Nanobody recognition of a hybrid cluster protein-associated redox disulfide domain

A histidine offers the only aromatic ring in a site otherwise made up of acidic, small polar and hydrophobic side chains. It belongs to the target, a hybrid cluster protein-associated redox disulfide domain-containing protein from Anaerosporobacter, of which the sequence below may be a single domain. The binder was a 124-residue nanobody.

Target: MCMNTIMNYEDEITEQSIISDIIKHHPENADVLLMAGMHCVSCPSSRSETLEEACAVHGLDLDLILSQLL

Starting nanobody: QVQLVESGGGLVQAGGSLRLSCAASRRDVDIPIWAWFRQAPGKEREFVAKIIILFGMITYGDSVKGRFTISRDNAEYLVYLQMDSLKPEDTAVYYCAAKILEYTPSGKRFRTYWGQGTQVTVSS

Computed backbone of the complex, before any changes:
């Protein structure tokens, strides 16, 4: 068992996290994504799209968005 | 490595108030988000409050809106949770969490740290 998993009861959100998973497990994060301009966070493509891919498609700063998701 | 230390928990009567504090062990890191979560016995961890520093954006869980207030002390790397109008249903271990931007030789990364928790017990 990695020591990081002991100190975190929930998976860390990363650039590889799937948009629909972020919203499903922490619905309070949806407001951050919408405010940043991801107006289609419930679109079918969000089920297979990583945060990195979504930021690239929408022209958003990945590091800025990551800093606001918990 | 950063440590978060919660304090201020205890036993209080319903209708009472408590103020929780959380301190980061380091002052040389960027902390874009502070948050509070709680967990009651036999229940899943529940979101309580967060503050996103960049925009001063504050969000509360539905069960605590209007009763709890998150704030921070700019000078001391502290975050607080003021809990008013406490109910027995607020009984839980309260956890502080912080998202921290770390610089490593391989680059920068965000990492979430959690405190060990502080017990809050509200008697009826």
């Amino acid at each position: 068992m990695c020591m990081n998993t002991i100190m975190n009861y929930e998976d860390e959100i990363t650039e590889q996290s799937i948009i629909s998973d972020i919203i499903k497990h922490h619905p309070e994060n949806a407001d951050v994504l919408l405010m940043a301009g991801m107006h289609c966070v419930s679109c079918p493509s969000s089920r297979s799209e990583t945060l990195e891919e979504a930021c690239a498609v929408h022209g958003l700063d990945l590091d800025l968005i990551l800093s606001q998701l918990l | 490595q950063v440590q978060l230390v919660e304090s201020g928990g205890g036993l209080v009567q319903a209708g009472g108030s408590l103020r929780l504090s959380c301190a980061a062990s380091r002052r040389d890191v960027d902390i874009p988000i502070w948050a509070w979560f709680r967990q009651a016995p036999g229940k899943e961890r529940e979101f309580v409050a967060k503050i996103i520093i960049l925009f001063g954006m504050i969000t509360y869980g539905d069960s605590v809106k209007g009763r709890f207030t998150i704030s921070r002390d700019n000078a001391e790397y502290l975050v607080y949770l003021q809990m008013d109008s406490l109910k027995p249903e607020d009984t839980a271990v309260y956890y502080c969490a912080a998202k921290i931007l770390e610089y490593t030789p391989s680059g920068k990364r965000f990492r979430t740290y959690w405190g060990q928790g502080t017990q809050v017990t509200v008697s009826s």

All structures and effects described here were computed, and none was measured. Residues are numbered sequentially along each chain, without an antibody numbering scheme. Each design was made from the best so far, the incumbent, and compared with it. The starting nanobody could not be placed on the target with confidence, so its contacts were unknown.

1. Ile52Thr/Phe55Gly made two hydrophobic residues of the binder's CDR2 smaller, one becoming polar and the other losing its side chain. The predicted effect was essentially neutral. The binding position remained uncertain, and the starting nanobody stayed the incumbent.

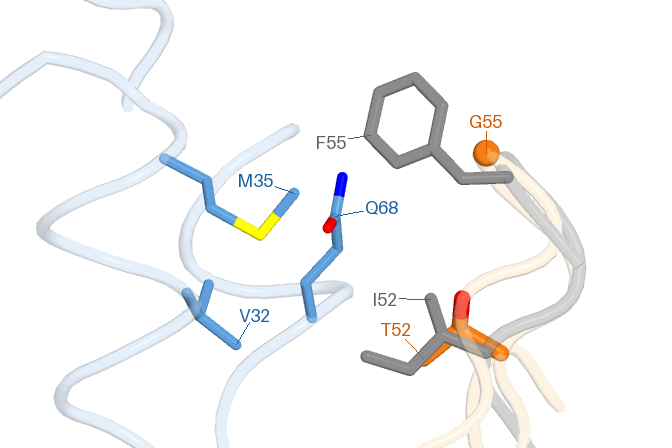
Ile52Thr/Phe55Gly is shown near target Val32, Met35 and Gln68, with old side chains gray, new ones orange and target residues blue. The close-ups each come from a single predicted structure, whose polar contacts are dashed; only those that persist from model to model count as bonds in the text.

2. Pro32Ser/Lys99Phe exchanged a rigid CDR1 proline for serine and a positive CDR3 residue for an aromatic one. The pair was expected to reduce affinity. No reliable complex emerged to show why.

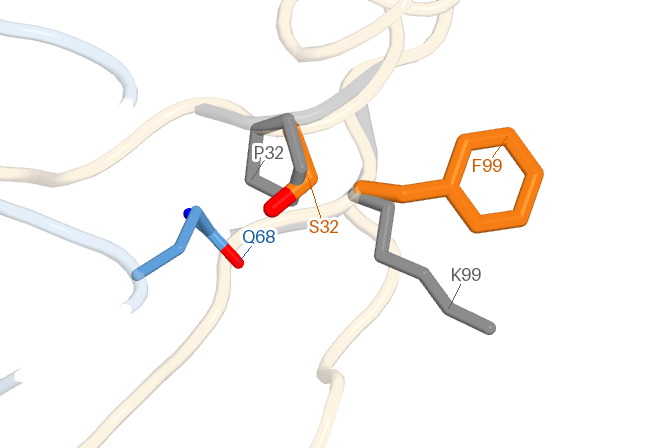
Pro32Ser/Lys99Phe appears beside target Gln68, with the old binder laid onto the new pose.

3. Pro32Tyr/Phe55His/Lys99Ile put a large ring in CDR1, a more polar ring in CDR2 and a branched hydrocarbon in CDR3. The modelled interaction got weaker, with the orientation still unresolved. Like design 2, this one had given up both the proline and the lysine, so the two losses could not be separated.

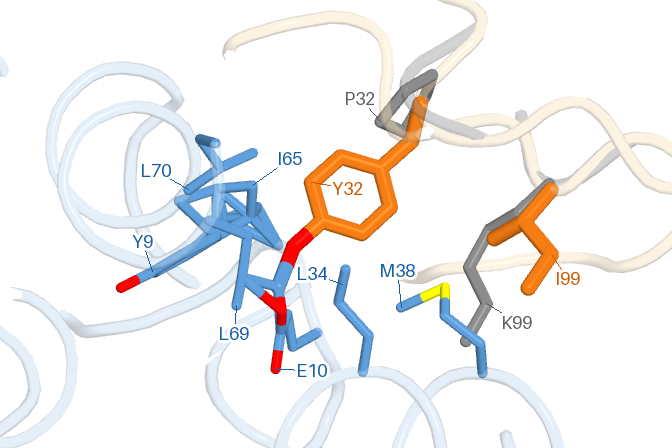
Pro32Tyr and Lys99Ile are drawn with target residues including Tyr9, Leu69 and Leu70, the old binder superposed on the new pose.

4. Ile33Tyr/Ala35Met/Thr112Arg enlarged two CDR1 side chains and added a long, charged one to CDR3. The predicted effect was negative. Crowding was a possible cause, but there was no dependable structure in which to check it.

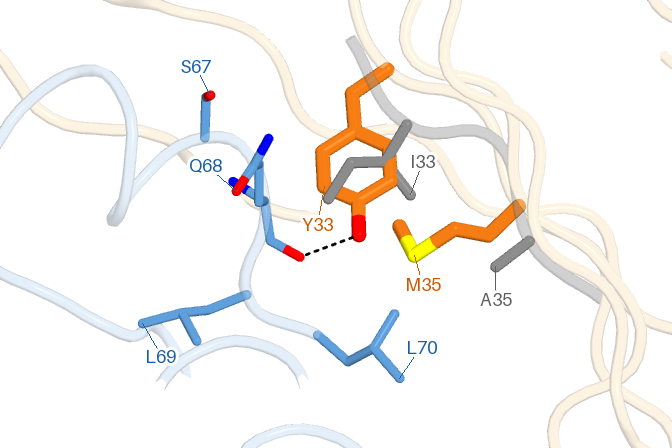
Ile33Tyr and Ala35Met are shown against target residues Ser67 to Leu70.

5. Ile52Phe/Phe110Leu added an aromatic ring to CDR2 and removed one from CDR3, leaving both positions hydrophobic. Affinity was expected to fall, and the nanobody again found no settled position.

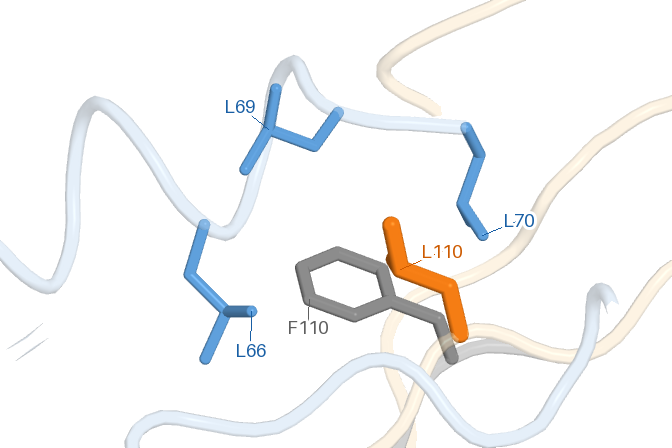
Phe110Leu appears with target Leu66, Leu69 and Leu70, the old binder overlaid on the new pose.

6. Lys50Tyr/Lys108Tyr replaced lysines in CDR2 and CDR3 with tyrosines. This weakened the modelled interaction. Losing two positive charges may have been unfavorable against an acidic target, although no trustworthy contacts supported that inference.

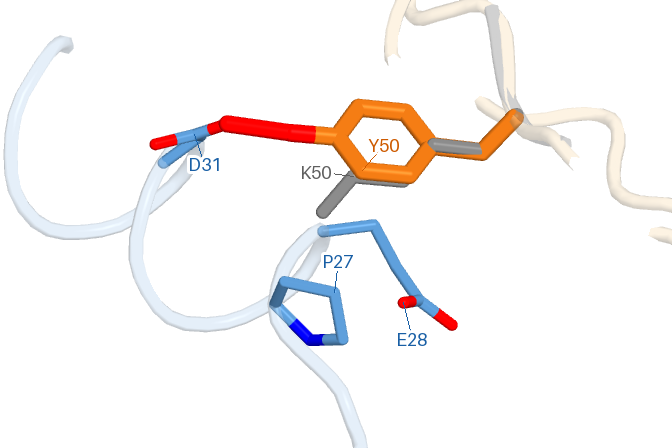
Lys50Tyr is drawn near target Pro27, Glu28 and Asp31, with the old binder laid onto the new pose.

7. Lys50Asp/Ile52Phe reversed one charge in CDR2 and enlarged a nearby side chain. The predicted effect was negative and the placement uncertain. Repulsion by the target's carboxylates was plausible, but Ile52Phe, also present in design 5, could equally have contributed.

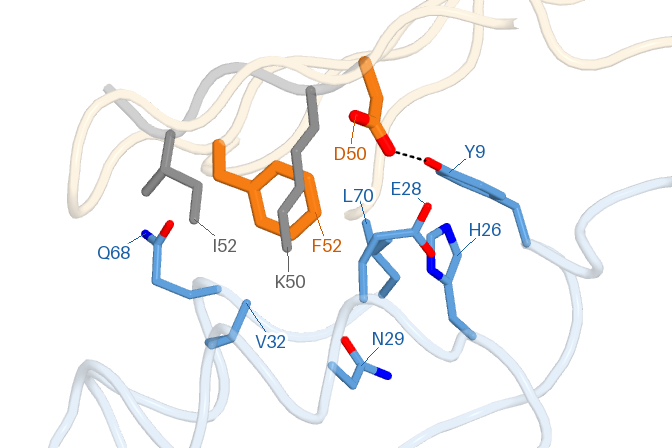
Lys50Asp/Ile52Phe is shown with target residues including His26, Glu28, Val32 and Gln68.

8. Lys50Leu/Phe55Leu/Lys99His placed two leucines in CDR2 and a shorter, mostly uncharged side chain in CDR3. Together they were expected to reduce affinity, and no binding mode was established. Every design so far that had removed a lysine had been discarded, though each carried other changes too.

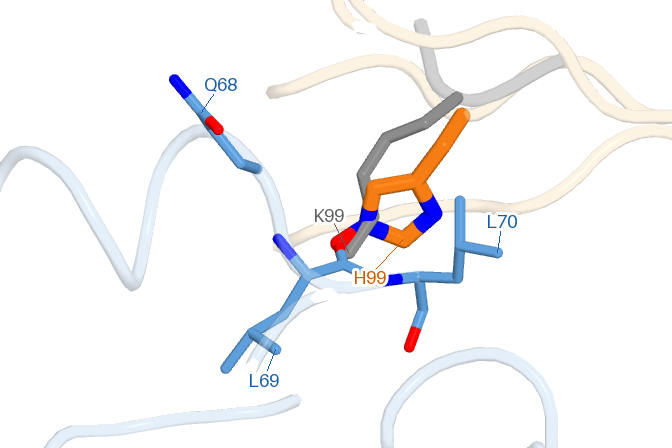
Lys99His appears beside target Gln68, Leu69 and Leu70, with the old binder superposed on the new pose.

9. Ile33Val/Lys99Arg/Thr112Ser took a methyl group from each of two side chains, in CDR1 and CDR3, and exchanged a CDR3 amine for a guanidinium. The modelled interaction got stronger, and this design became the incumbent. The nanobody now had a credible position. Its Arg99 formed a salt bridge with target Glu12 and hydrogen bonds to the backbone of Ile13, Leu66 and Leu69. Val33 rested against target Gln68, and Ser112 made a backbone hydrogen bond with Glu12. Arginine can donate hydrogen bonds in several directions from one flat group, which probably suited this meeting of a loop and a helix end, although its contribution was not isolated.

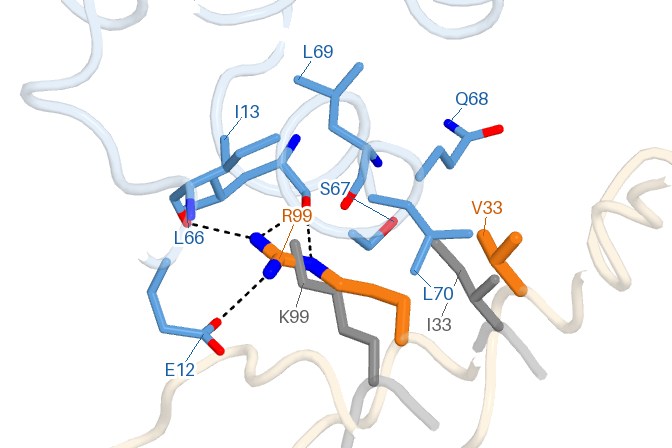
Lys99Arg and Ile33Val are shown with target Glu12, Ile13 and Leu66 to Leu70.

10. Phe55Asn/Phe110Val removed two rings from the new incumbent. In CDR2, Phe55 had lain against target Leu64 and Gln68, while Phe110 in CDR3 had covered Leu66 and Ser67. The predicted effect was strongly negative, and the complex lost its definition. Valine was perhaps too short to cover the helix as phenylalanine had, but the two changes shared the result.

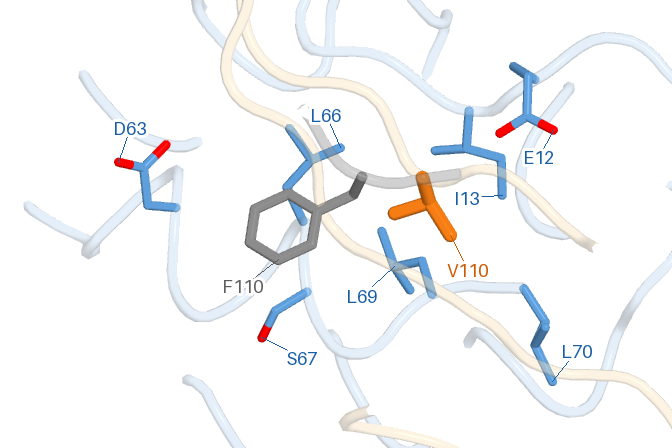
Phe110Val is drawn with target residues including Asp63, Leu66 and Ser67, the variant laid onto the earlier design's pose.

11. Lys50Ile/Ile52Glu/Thr59Ser altered three CDR2 contacts. Lys50 had formed a salt bridge with target Asp31 and a hydrogen bond to the Glu28 backbone, Ile52 had leaned on Gln68, and Thr59 had hydrogen-bonded to Asp31. The changes were expected to reduce affinity, and the binding position became uncertain. Removing a positive charge while adding a negative one probably suited this acidic patch poorly, in keeping with the earlier designs that replaced Lys50.

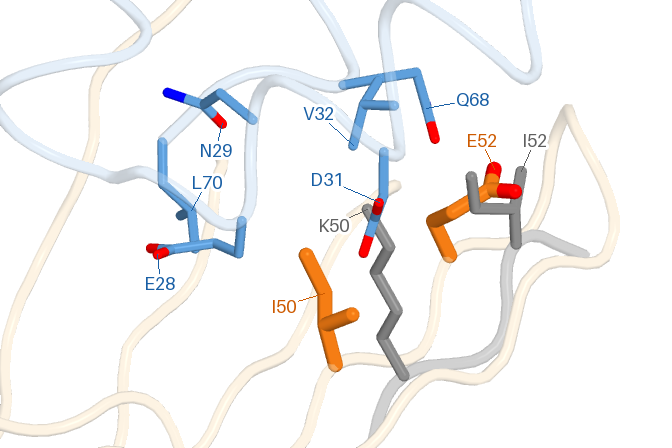
Lys50Ile and Ile52Glu are shown near target residues including Glu28, Asp31 and Gln68.

12. Phe55Pro/Arg99Gln replaced the ring lying on target Leu64 and Gln68, along with the arginine that tied Glu12 to the backbone of Ile13, Leu66 and Leu69. The modelled interaction got much weaker, leaving no reliable arrangement. Glutamine is shorter and uncharged, so it was unlikely to sustain the arginine's network. Proline may also have distorted CDR2.

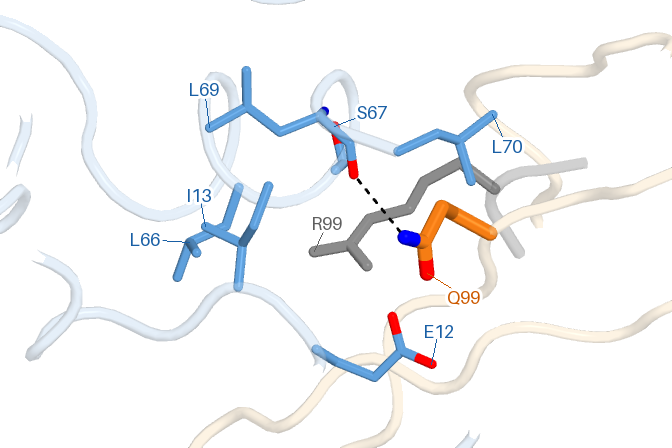
Arg99Gln appears with target residues including Glu12, Ile13, Leu66 and Leu69.

13. Leu54Phe/Thr59Ser changed two CDR2 residues, a leucine that only grazed target Leu64 and the threonine hydrogen-bonded to Asp31. Predicted affinity was about the same, and the incumbent was retained. Phe54 settled against Leu64, whereas Ser59 kept only a marginal contact with Asp31. A packing gain may have offset the lost hydrogen bond, or neither may have mattered much.

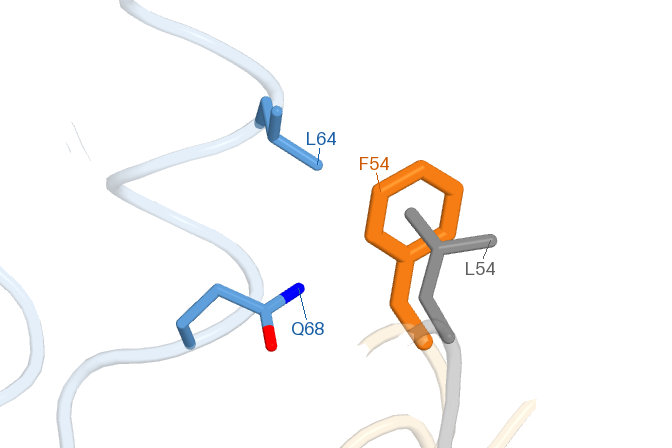
Leu54Phe is shown beside target Leu64 and Gln68.

14. Ala98Trp/Ser112Lys enlarged two CDR3 residues. Ala98 had just reached target Leu70, and Ser112 had made the backbone hydrogen bond with Glu12. The predicted effect was negative. Trp98 found no consistent partner, and Lys112 merely brushed target Asp11, His26 and Leu70. Binder Ala35, Lys50 and Arg99 gained packing on Leu70, but Phe37 and Arg45 lost their contacts with His26, and the salt bridge from Arg99 to Glu12 disappeared. The added bulk seemed to have shifted the interface, trading away polar anchors for contact with the terminal leucine.

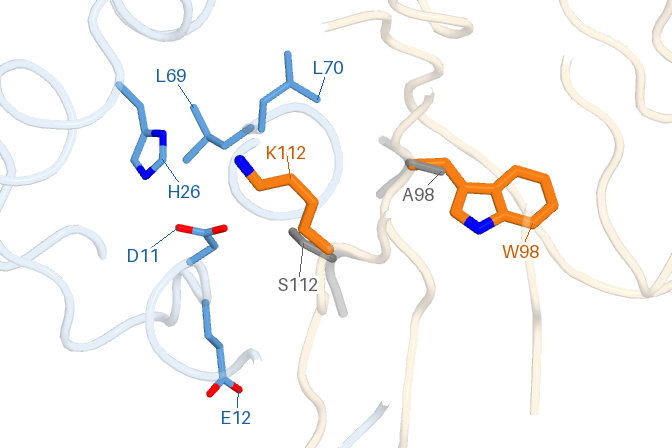
Ala98Trp/Ser112Lys is drawn with target Asp11, Glu12, His26, Leu69 and Leu70.

15. Val33Ile/Phe55Tyr added a methyl group to the CDR1 residue touching target Gln68 and a hydroxyl to the CDR2 ring on Leu64 and Gln68. Modest as these additions were, the modelled interaction weakened and the placement became unreliable. Neither isoleucine nor tyrosine at position 33 had accompanied a well-defined complex, which suggested limited room there, though Tyr55 could also have been responsible.

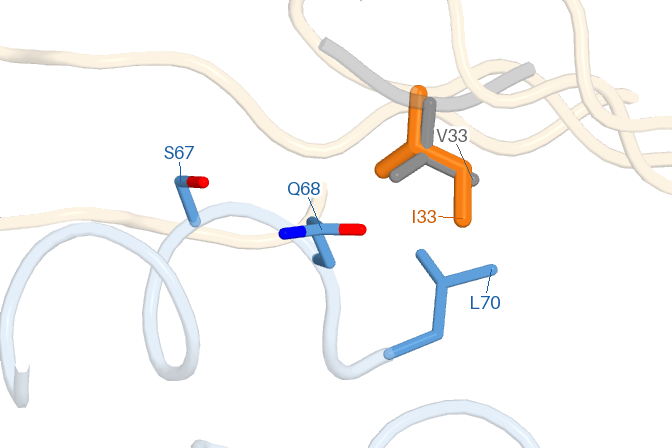
Val33Ile is shown against target Ser67, Gln68 and Leu70.

16. Thr59Arg/Arg99Met/Arg111Asp replaced the threonine bonded to target Asp31 and two CDR3 arginines. Both arginines had formed salt bridges with Glu12, Arg111 also packing against it and Arg99 also bonding to the target backbone. Affinity was expected to drop, and no convincing complex remained. Methionine could not donate the lost hydrogen bonds, and aspartate would be likely to repel Glu12. The part played by Arg59 was unclear.

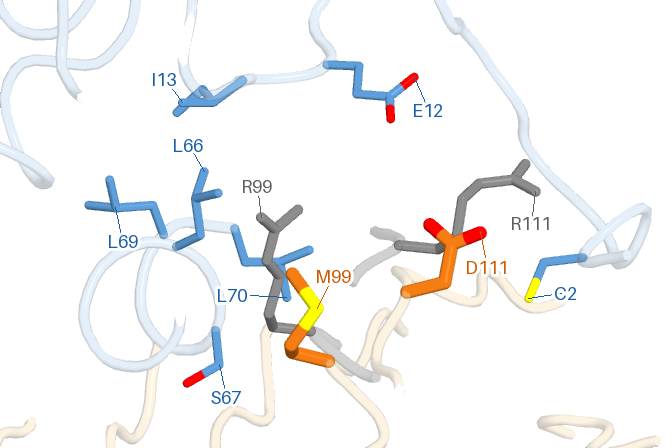
Arg99Met and Arg111Asp appear with target residues including Glu12, Ile13, Leu66 and Leu69.

17. Pro32Asn/Phe110Tyr added polar groups at two positions facing the target's last helix, where Pro32 had touched Ser67 and Phe110 had covered Leu66 and Ser67. The pair was expected to enhance affinity and gave a new incumbent. Asn32 kept the contact with Ser67 and added a hydrogen bond to its backbone. Tyr110 preserved the ring's contacts while also packing against and hydrogen-bonding to target Asp63. Elsewhere, binder Arg99 gained packing on Leu69, and Phe55 left Gln68. Adding hydrogen bonds while keeping the packing probably explained the gain, though it could not be assigned to either change alone.

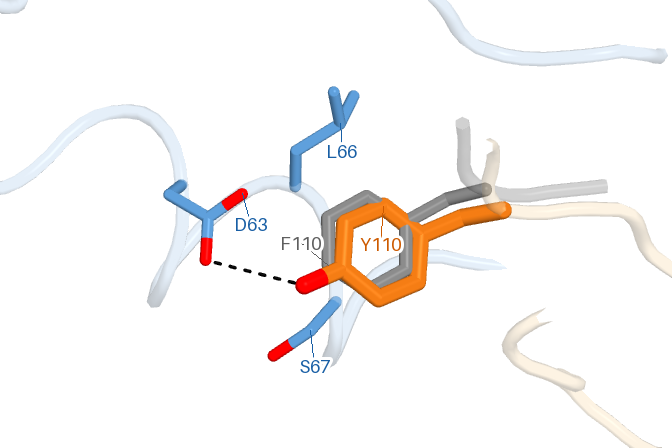
Phe110Tyr is shown with target Asp63, Leu66 and Ser67.

18. Phe55Asp/Ser112Thr put a charge at a CDR2 position that no longer had a stable target contact, and restored the original threonine where serine had made the backbone hydrogen bond with Glu12. The predicted effect was positive, and both changes were kept. Asp55 likewise had no lasting partner, and Thr112 retained the hydrogen bond. Framework residues Tyr95 and Trp114 gained packing on target Met7, while Asn32 lost its bond to the Ser67 backbone. The contacts of the changed residues did not explain the improvement, which may have come from a small resettling of the nanobody.

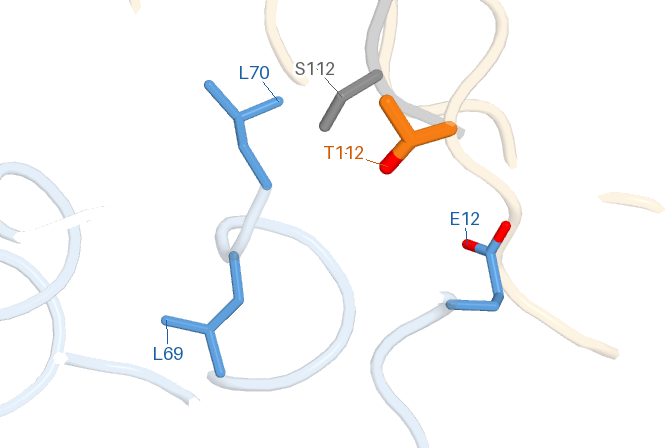
Ser112Thr is drawn beside target Glu12, Leu69 and Leu70.

Design 18 was the best overall, differing from the start by Pro32Asn/Ile33Val/Phe55Asp/Lys99Arg/Phe110Tyr. Its modelled interaction was far stronger than that of the starting nanobody, although confidence in the interface was only moderate.

Final nanobody: QVQLVESGGGLVQAGGSLRLSCAASRRDVDINVWAWFRQAPGKEREFVAKIIILDGMITYGDSVKGRFTISRDNAEYLVYLQMDSLKPEDTAVYYCAARILEYTPSGKRYRTYWGQGTQVTVSS

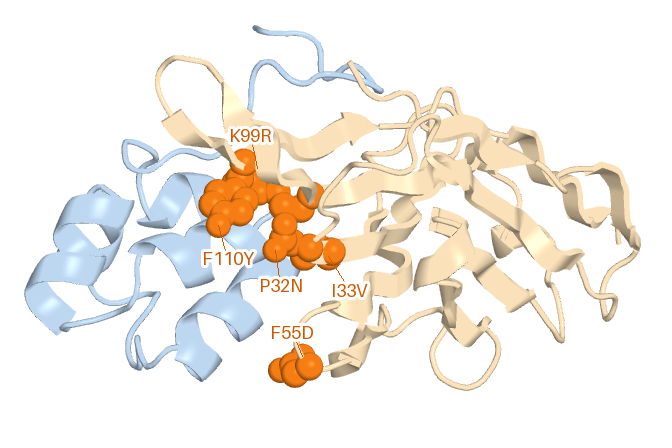
The whole final complex is shown with the target pale blue, the binder pale orange and the side chains that differ from the start as orange spheres.

The predictions favored a binder that met this acidic target with positive charges and hydrogen-bond donors. At the center, an arginine at binder position 99 joined target Glu12 to the backbone of Ile13, Leu66 and Leu69, with Arg111 and Thr112 also engaging Glu12. Position 110 was best served by an aromatic ring over Leu66 and Ser67, with a hydroxyl for Asp63, which also paired with binder Lys108. Compact residues, Asn32 and Val33, suited the end of the helix. In CDR2, Lys50 bonded to the target's Glu28 backbone, Thr59 bonded to Asp31, and Ile52 supplied packing on Gln68. The framework completed the interface, with Phe37, Arg45, Phe47 and Trp114 around target His26 and Glu28, and Gln39, Tyr95 and Trp114 around Ile6 and Met7.

The predictions disfavored designs that removed the positive charge at binder positions 50 or 99, put acids at 50, 52 or 111, lost the ring at 110, or added bulk at 33, 35, 98 or 112. Position 55 followed no simple rule and ended without a steady contact. Because every design combined changes, these preferences remained inferences about the individual positions.